Q: What is the target?

A: The C-terminal domain of a beta-galactosidase from Paenibacillus macerans.

Q: Here is its sequence: ALDAALPAGVTAQLRTDGEHDYVFVQNFSGQAARVELDGRGYTDAESGEALPGPLLELPVHGIAILKRKAQA

And here is the starting 91-residue minibinder: SEAKKFAQLSPEELVKIMEDAFEEIMKDAKKGGMSIEEALLAFLRRYRKIMRALEKAGDGGDEEVKEKIKMLQLVLTELLDELFDEFIKEQ

In silico complex, binder last:
């Protein structure tokens, strides 16, 4: 789903509708996690705002749904 | 309190709340042409409300509450997958 190593207890799952990819990043660990993104342009699917940098911060038990253009 | 109320629900009751929310959202999406982002937002709002309440109730290290949190995280994964399948099929 991401071309980066994930912290322990963090999963990333990819779903696509052919136009956009949606990456489900879920933190199952009992601690906050910092996830390096793979350098592709992401927006937060919930807020619609572009992510400011290559690092996603997840709280304990957090989830983020990241949107990117599907690969051509 | 709301946190205490959710912490007292059985795992089966918590799953039913999540499944009912999913079904409600899918019904509204078919009726009103809801975007996938709108559906995700609505679903995650319900999920996060429950999770926040459970986390507050579990601050004292209650192992039953911790297991409910883990179970809901897994259920969320399954329901999000199903949500996407439903939106893709409507294409």
């Amino acid at each position: 789903a991401l071309d980066a190593a994930l912290p322990a207890g963090v999963t990333a799952q990819l779903r696509t509708d052919g136009e956009h990819d949606y990456v489900f990043v879920q933190n199952f660990s009992g601690q906050a996690a910092r996830v390096e993104l793979d350098g592709r342009g992401y927006t937060d699917a919930e807020s619609g705002e572009a992510l400011p940098g290559p690092l996603l911060e997840l709280p304990v038990h957090g989830i983020a749904i990241l949107k990117r253009k599907a690969q051509a | 309190s709301e946190a205490k109320k959710f912490a007292q629900l059985s795992p089966e009751e918590l799953v039913k709340i999540m499944e009912d929310a999913f079904e409600e959202i899918m019904k509204d999406a078919k009726k009103g042409g809801m975007s996938i982002e709108e559906a995700l937002l609505a679903f995650l709002r319900r999920y996060r409300k429950i999770m926040r309440a459970l986390e507050k109730a579990g601050d004292g290290g209650d192992e039953e509450v911790k297991e409910k949190i883990k179970m809901l995280q897994l259920v969320l994964t399954e329901l999000l997958d199903e949500l996407f399948d439903e939106f893709i099929k409507e294409q």

Where do they meet?

A: Binder helices 3 and 4 lie across target strands carrying Y22, F24, I63 and I65, bordered by charged R15 and K67 and by loops bearing F28, E46 and H61. All structures here are computed models, and the binding outcomes are predictions drawn from them. Each step mutates the template, the best binder so far, and is compared with it.

Q: Quick sanity check on E37T with T77M: predicted gain, loss, or wash?

A: Gain. On helix 3, T37 replaces a salt bridge to target K67 with hydrogen bonds to K67 and Y22. On helix 4, M77 gives up a hydrogen bond to target Q26 but lies against Q13 and F28, plausibly helped by its longer reach. Either could be responsible, and both enter the template.

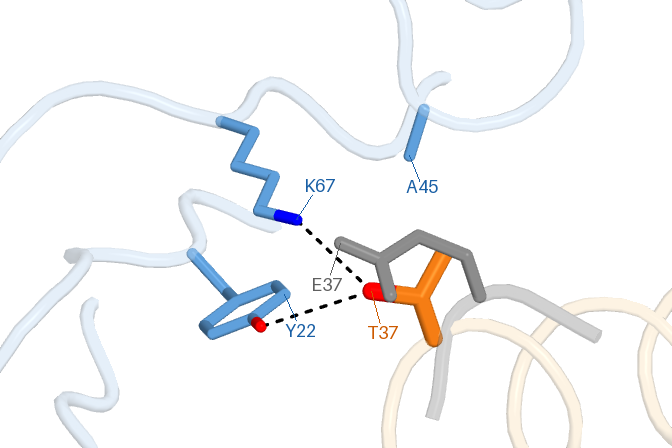
E37T near target Y22, A45 and K67, with the old side chain gray, the new one orange and target residues blue. The close-ups each come from a single predicted structure, whose polar contacts are dashed; a bond that most other predictions lack is treated as absent in the text.

Q: If we introduced R48W and M77I, should we expect the binder to improve?

A: No, expect a large decline. The binder docks differently. W48 meets target F28 and H61, abandoning arginine's bonds to E46 and the I63 backbone, while I77 finds no lasting partner.

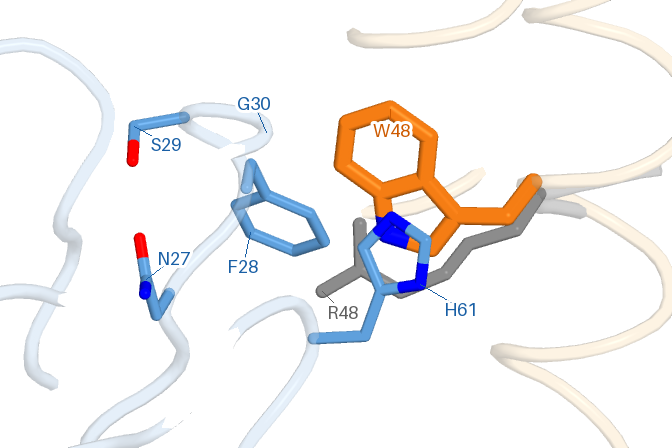
R48W near target F28 and H61, with the old binder overlaid on the new pose.

Q: Is R48K with I88M likely to be harmful to binding?

A: No, likely very beneficial. K48 keeps the salt bridge to target E46 but drops the hydrogen bond to I63, and M88 rests on target D17 as isoleucine did. Binder M77 and D81 gain hydrogen bonds to target Q13, though the mutated residues' own contacts hardly explain so large a gain. The template takes both mutations.

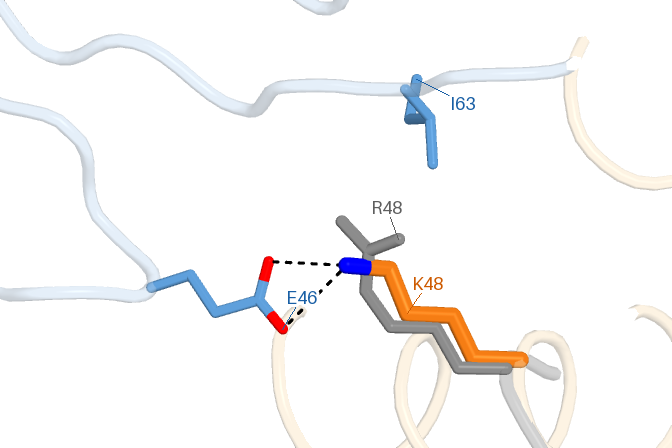
R48K beside target E46 and I63.

Q: True or false: L76F with E90M strengthens predicted binding.

A: False; it gets weaker. F76 still touches target I63, and position 90 has no consistent contact either way. Binder L44 loses I63 and the hydrogen bonds to target Q13 disappear, so the larger ring may disturb the fit. The template stays.

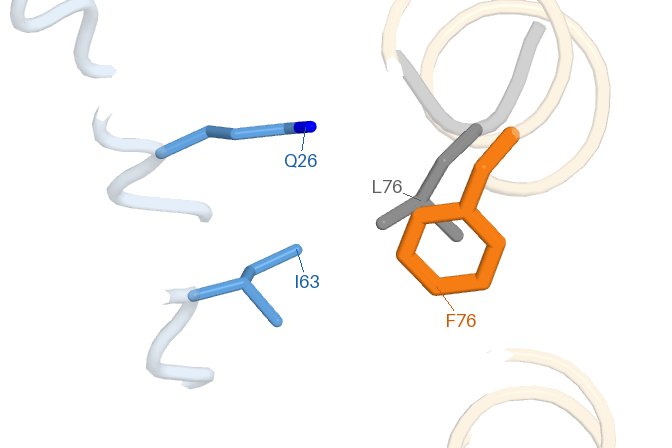
L76F beside target Q26 and I63.

Q: How about L40F with F84W: computed gain, loss, or wash?

A: A large loss. F40 retains target Y22, F24 and I65, and W84 retains R15, T16, D17 and Y22. Nearby, binder I36 loses target Y22 and T37 loses K67, suggesting that the extra bulk displaces neighbors.

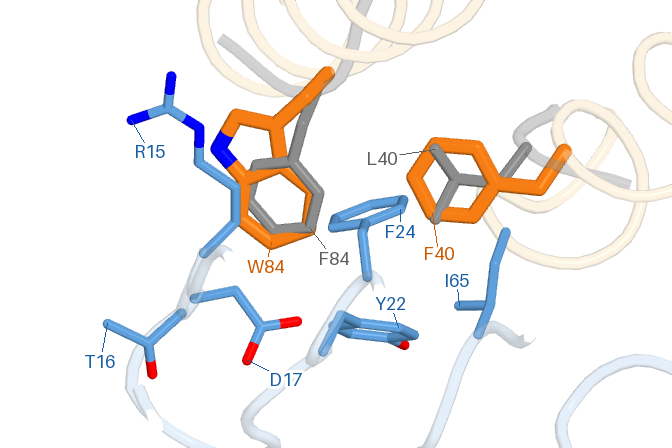
F84W and L40F among target R15, D17, Y22, F24 and I65.

Q: Should we expect an improvement from L40T and L80N?

A: No, expect a steep decline. Both leucines cover target F24, and L40 also touches Y22 and I65. With polar replacements, no reliable docking emerges. That leaves no contacts to interpret, but lost hydrophobic burial is a reasonable guess.

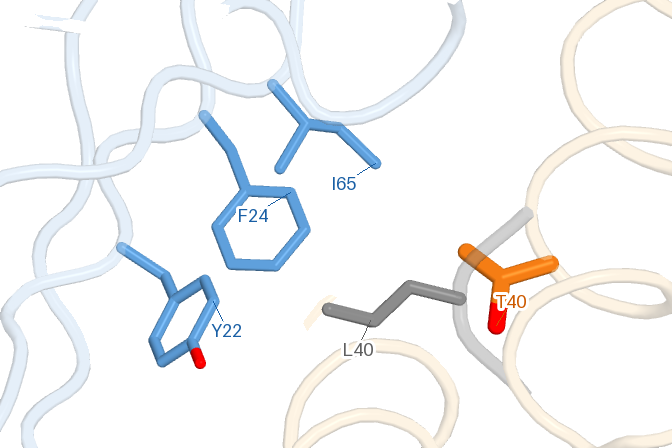
L40T with target Y22, F24 and I65.

Q: Are L44Q and Q73H likely to hurt binding?

A: Yes, likely badly. Q44 still meets target I63 and I65, but brings a polar amide to nonpolar surface. H73 stays against target F28 and H61 while losing the hydrogen bonds to Q26 and N27. Either change could be costly.

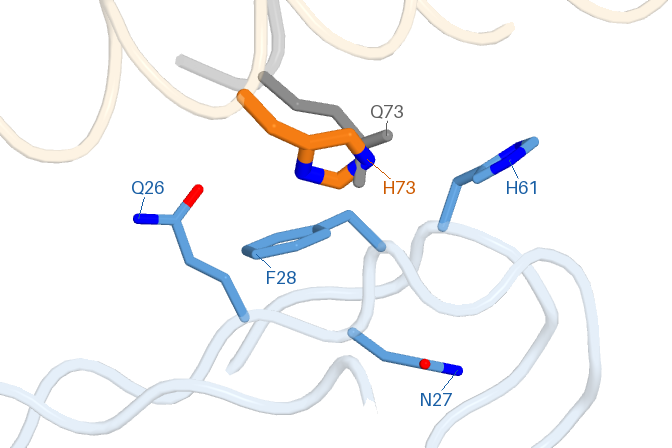
Q73H beside target Q26, N27, F28 and H61.

Q: True or false: K48D with E55Q improves modeled binding.

A: False; it gets much weaker. Q55 keeps a hydrogen bond to target H61 and adds one to the V60 backbone. D48, however, loses the salt bridge and carries the same charge as target E46, which may repel it.

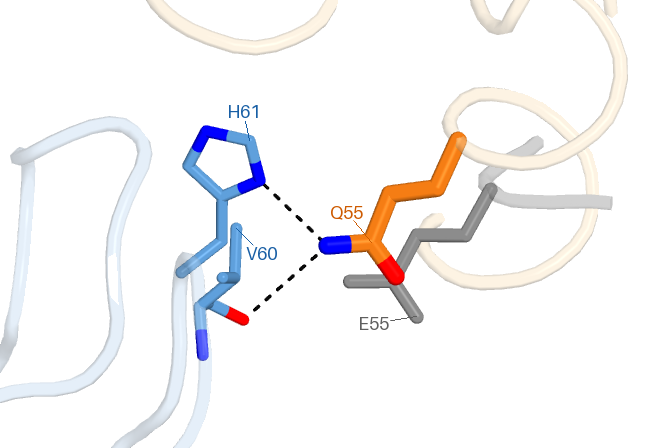
E55Q beside target V60 and H61.

Q: Quick check on I36M with Q73N: predicted gain, loss, or wash?

A: A heavy loss. M36 keeps target Y22 and adds D17. N73 holds only target F28, losing Q26, N27 and H61. Asparagine has glutamine's amide but is one carbon shorter, so reach may matter.

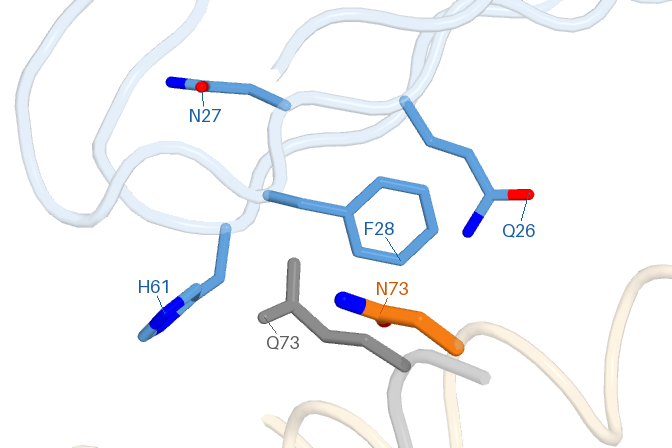
Q73N beside target Q26, N27, F28 and H61.

Q: With L74V and F84Y, should we expect a better binder?

A: No, expect a much poorer one. The shorter V74 only grazes target F28, which leucine rests against. Y84 keeps target R15, T16 and Y22 and hydrogen-bonds to the D17 backbone, but binder T37 loses K67 and L44 loses I65. The new bond apparently cannot offset these losses.

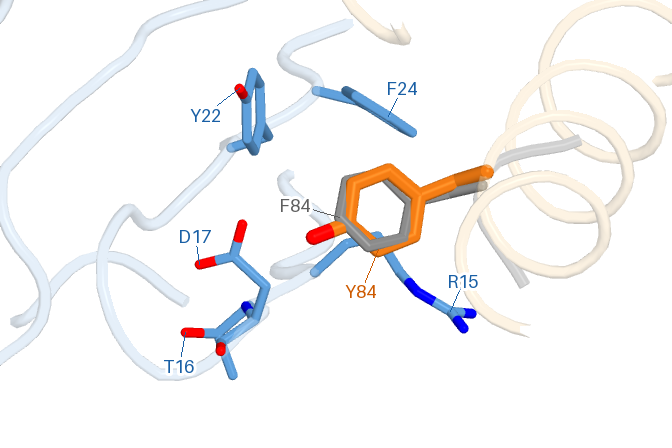
F84Y among target R15, T16, D17, Y22 and F24.

Q: Is K48N with F84K likely to be harmful?

A: Yes, likely very harmful. The binder shifts, and N48 touches target I63 instead of pairing with E46. K84 loses all of phenylalanine's partners, perhaps because a flexible cation suits the surface around target R15 and Y22 poorly.

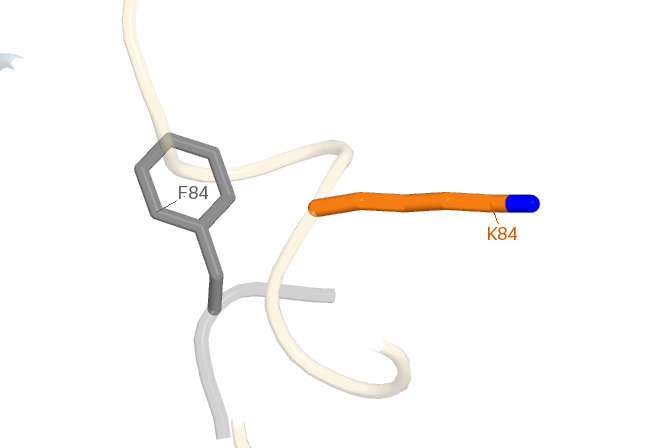
F84K with the old binder overlaid on the new pose and no target residue close enough to draw.

Q: True or false: L44K with E55Q tightens predicted binding.

A: False; it weakens. K44 keeps target I63 and I65, adding a salt bridge to E46 and a hydrogen bond to the I63 backbone. Q55 again bonds to target V60 and H61. These contacts do not explain the decline, though partly burying a charge may carry a cost.

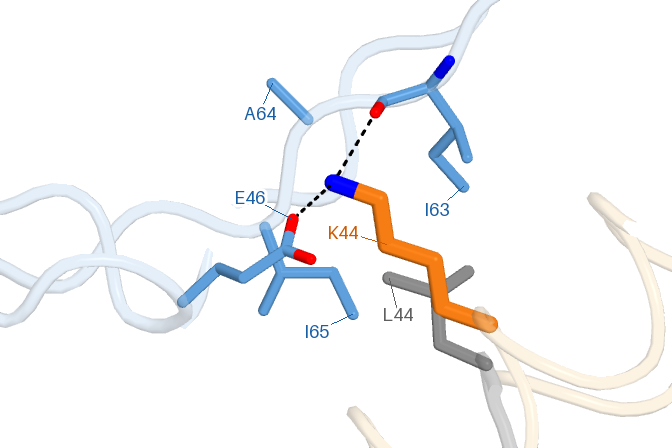
L44K beside target E46, I63, A64 and I65.

Q: D81Y with D85S: modeled gain, loss, or wash?

A: A large loss. Both helix 4 aspartates form salt bridges with target R15, and both bridges vanish. Y81 keeps a hydrogen bond to target Q13 and reaches F24, while S85 loses touch. Added packing seems a poor substitute for charge pairing here.

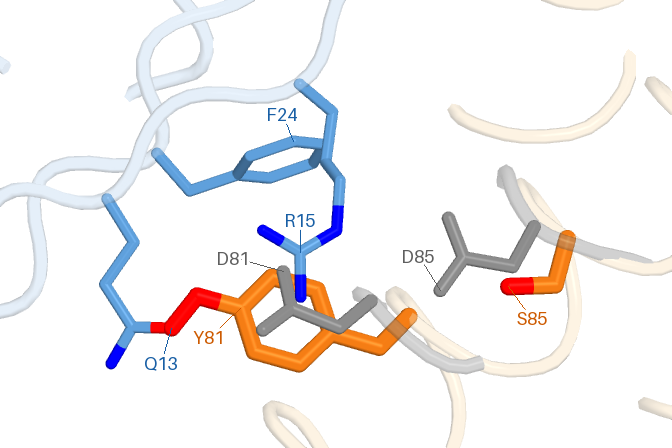
D81Y and D85S near target Q13, R15 and F24.

Q: If we introduced Y47W and K48A, should we expect improvement?

A: No, expect a sharp decline. Y47 only brushes target Q26, H61 and I63. The mutant adopts another pose, with W47 on target F28 and A48 on H61. Losing the bridge to E46 may again contribute.

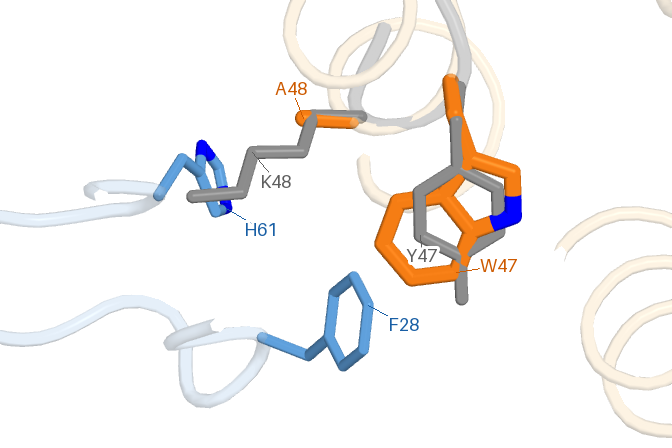
Y47W and K48A near target F28 and H61, with the old binder overlaid on the new pose.

Q: Are L41N and E55F likely to damage binding?

A: Yes, likely severely. N41 trades packing on target A45 and E46 for a hydrogen bond to the A45 backbone. F55 lies against target F28 and H61, but cannot hydrogen-bond as glutamate does. Binder L40 and L44 lose target I65 and I63 respectively, suggesting helix 3 sits less well.

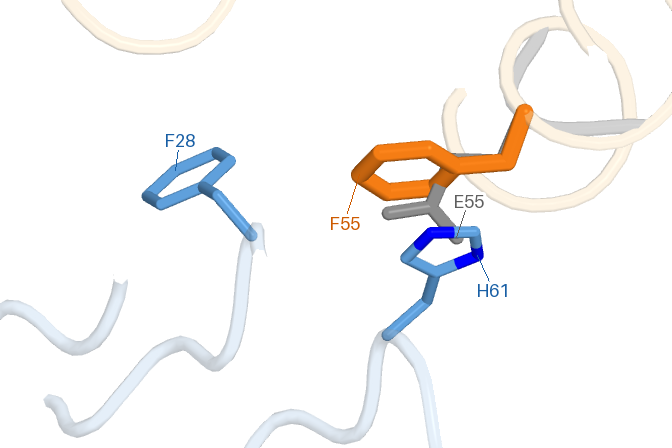
E55F near target F28 and H61, with the old binder overlaid on the new pose.

Q: True or false: L40I with Q73L raises predicted affinity.

A: False; it falls a long way. I40 keeps target F24 and I65 but misses Y22, perhaps because it branches closer to the backbone. L73 touches target Q26 and F28 without glutamine's hydrogen bonds, and both it and binder E55 lose H61.

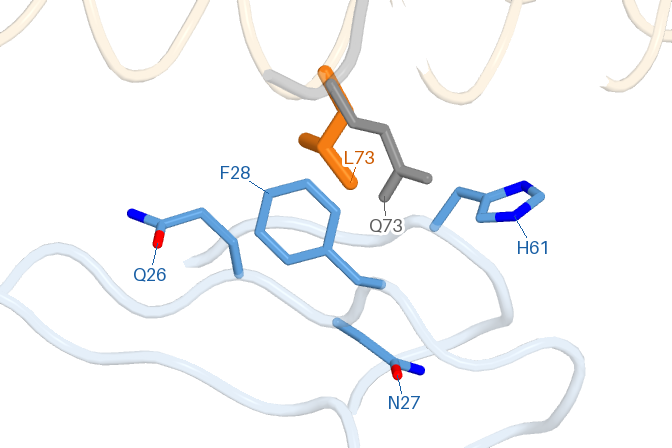
Q73L beside target Q26, N27, F28 and H61.

Q: Quick check on Q73S with L76I: predicted gain, loss, or wash?

A: A large loss. S73 keeps target F28 and the backbone hydrogen bond to Q26, but appears too short for N27 and H61. I76 only skims target I63, where leucine sits firmly.

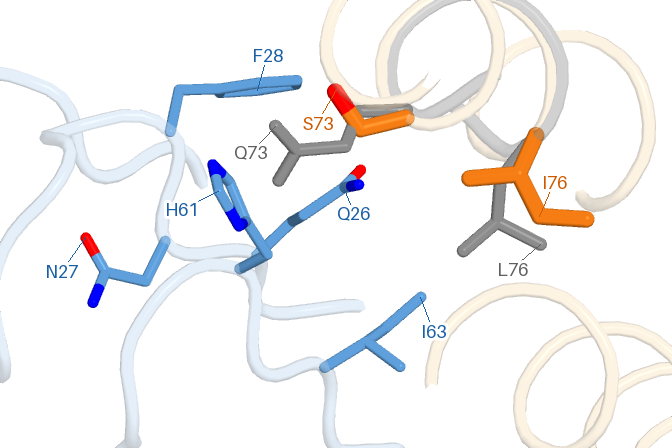
Q73S and L76I near target Q26, N27, F28, H61 and I63.

Q: Which design comes out best?

A: The template carrying E37T, R48K, T77M and I88M. It is predicted to bind far better than the start, with a confidently modeled interface.

Its sequence is: SEAKKFAQLSPEELVKIMEDAFEEIMKDAKKGGMSITEALLAFLRRYKKIMRALEKAGDGGDEEVKEKIKMLQLVLMELLDELFDEFMKEQ

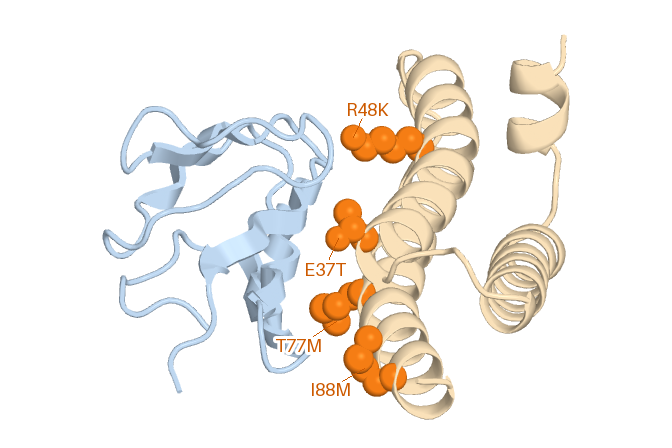
The final complex, with the target pale blue, the binder pale orange and side chains that differ from the start as orange spheres.

Q: What does this target want from a binder?

A: Mutations come in pairs, so individual preferences are inferences. The predictions favor a hydrophobic center, with binder leucines 40, 44, 76 and 80 over target Y22, F24, I63 and I65, and F84 against R15 and Y22. Binder L74 and M77 cover target F28, while L41 rests on A45 and E46.

Around that center, they favor lysine at 48 for target E46, aspartates at 81 and 85 for R15, glutamate at 55 for H61, and glutamine at 73 for Q26, N27, F28 and H61. Threonine at 37 and methionine at 88 accompany the predicted gains.

They argue against polar or bulkier residues in the center, swapping its leucines for beta-branched residues, removing the salt bridges to target E46 and R15, and replacing binder Q73.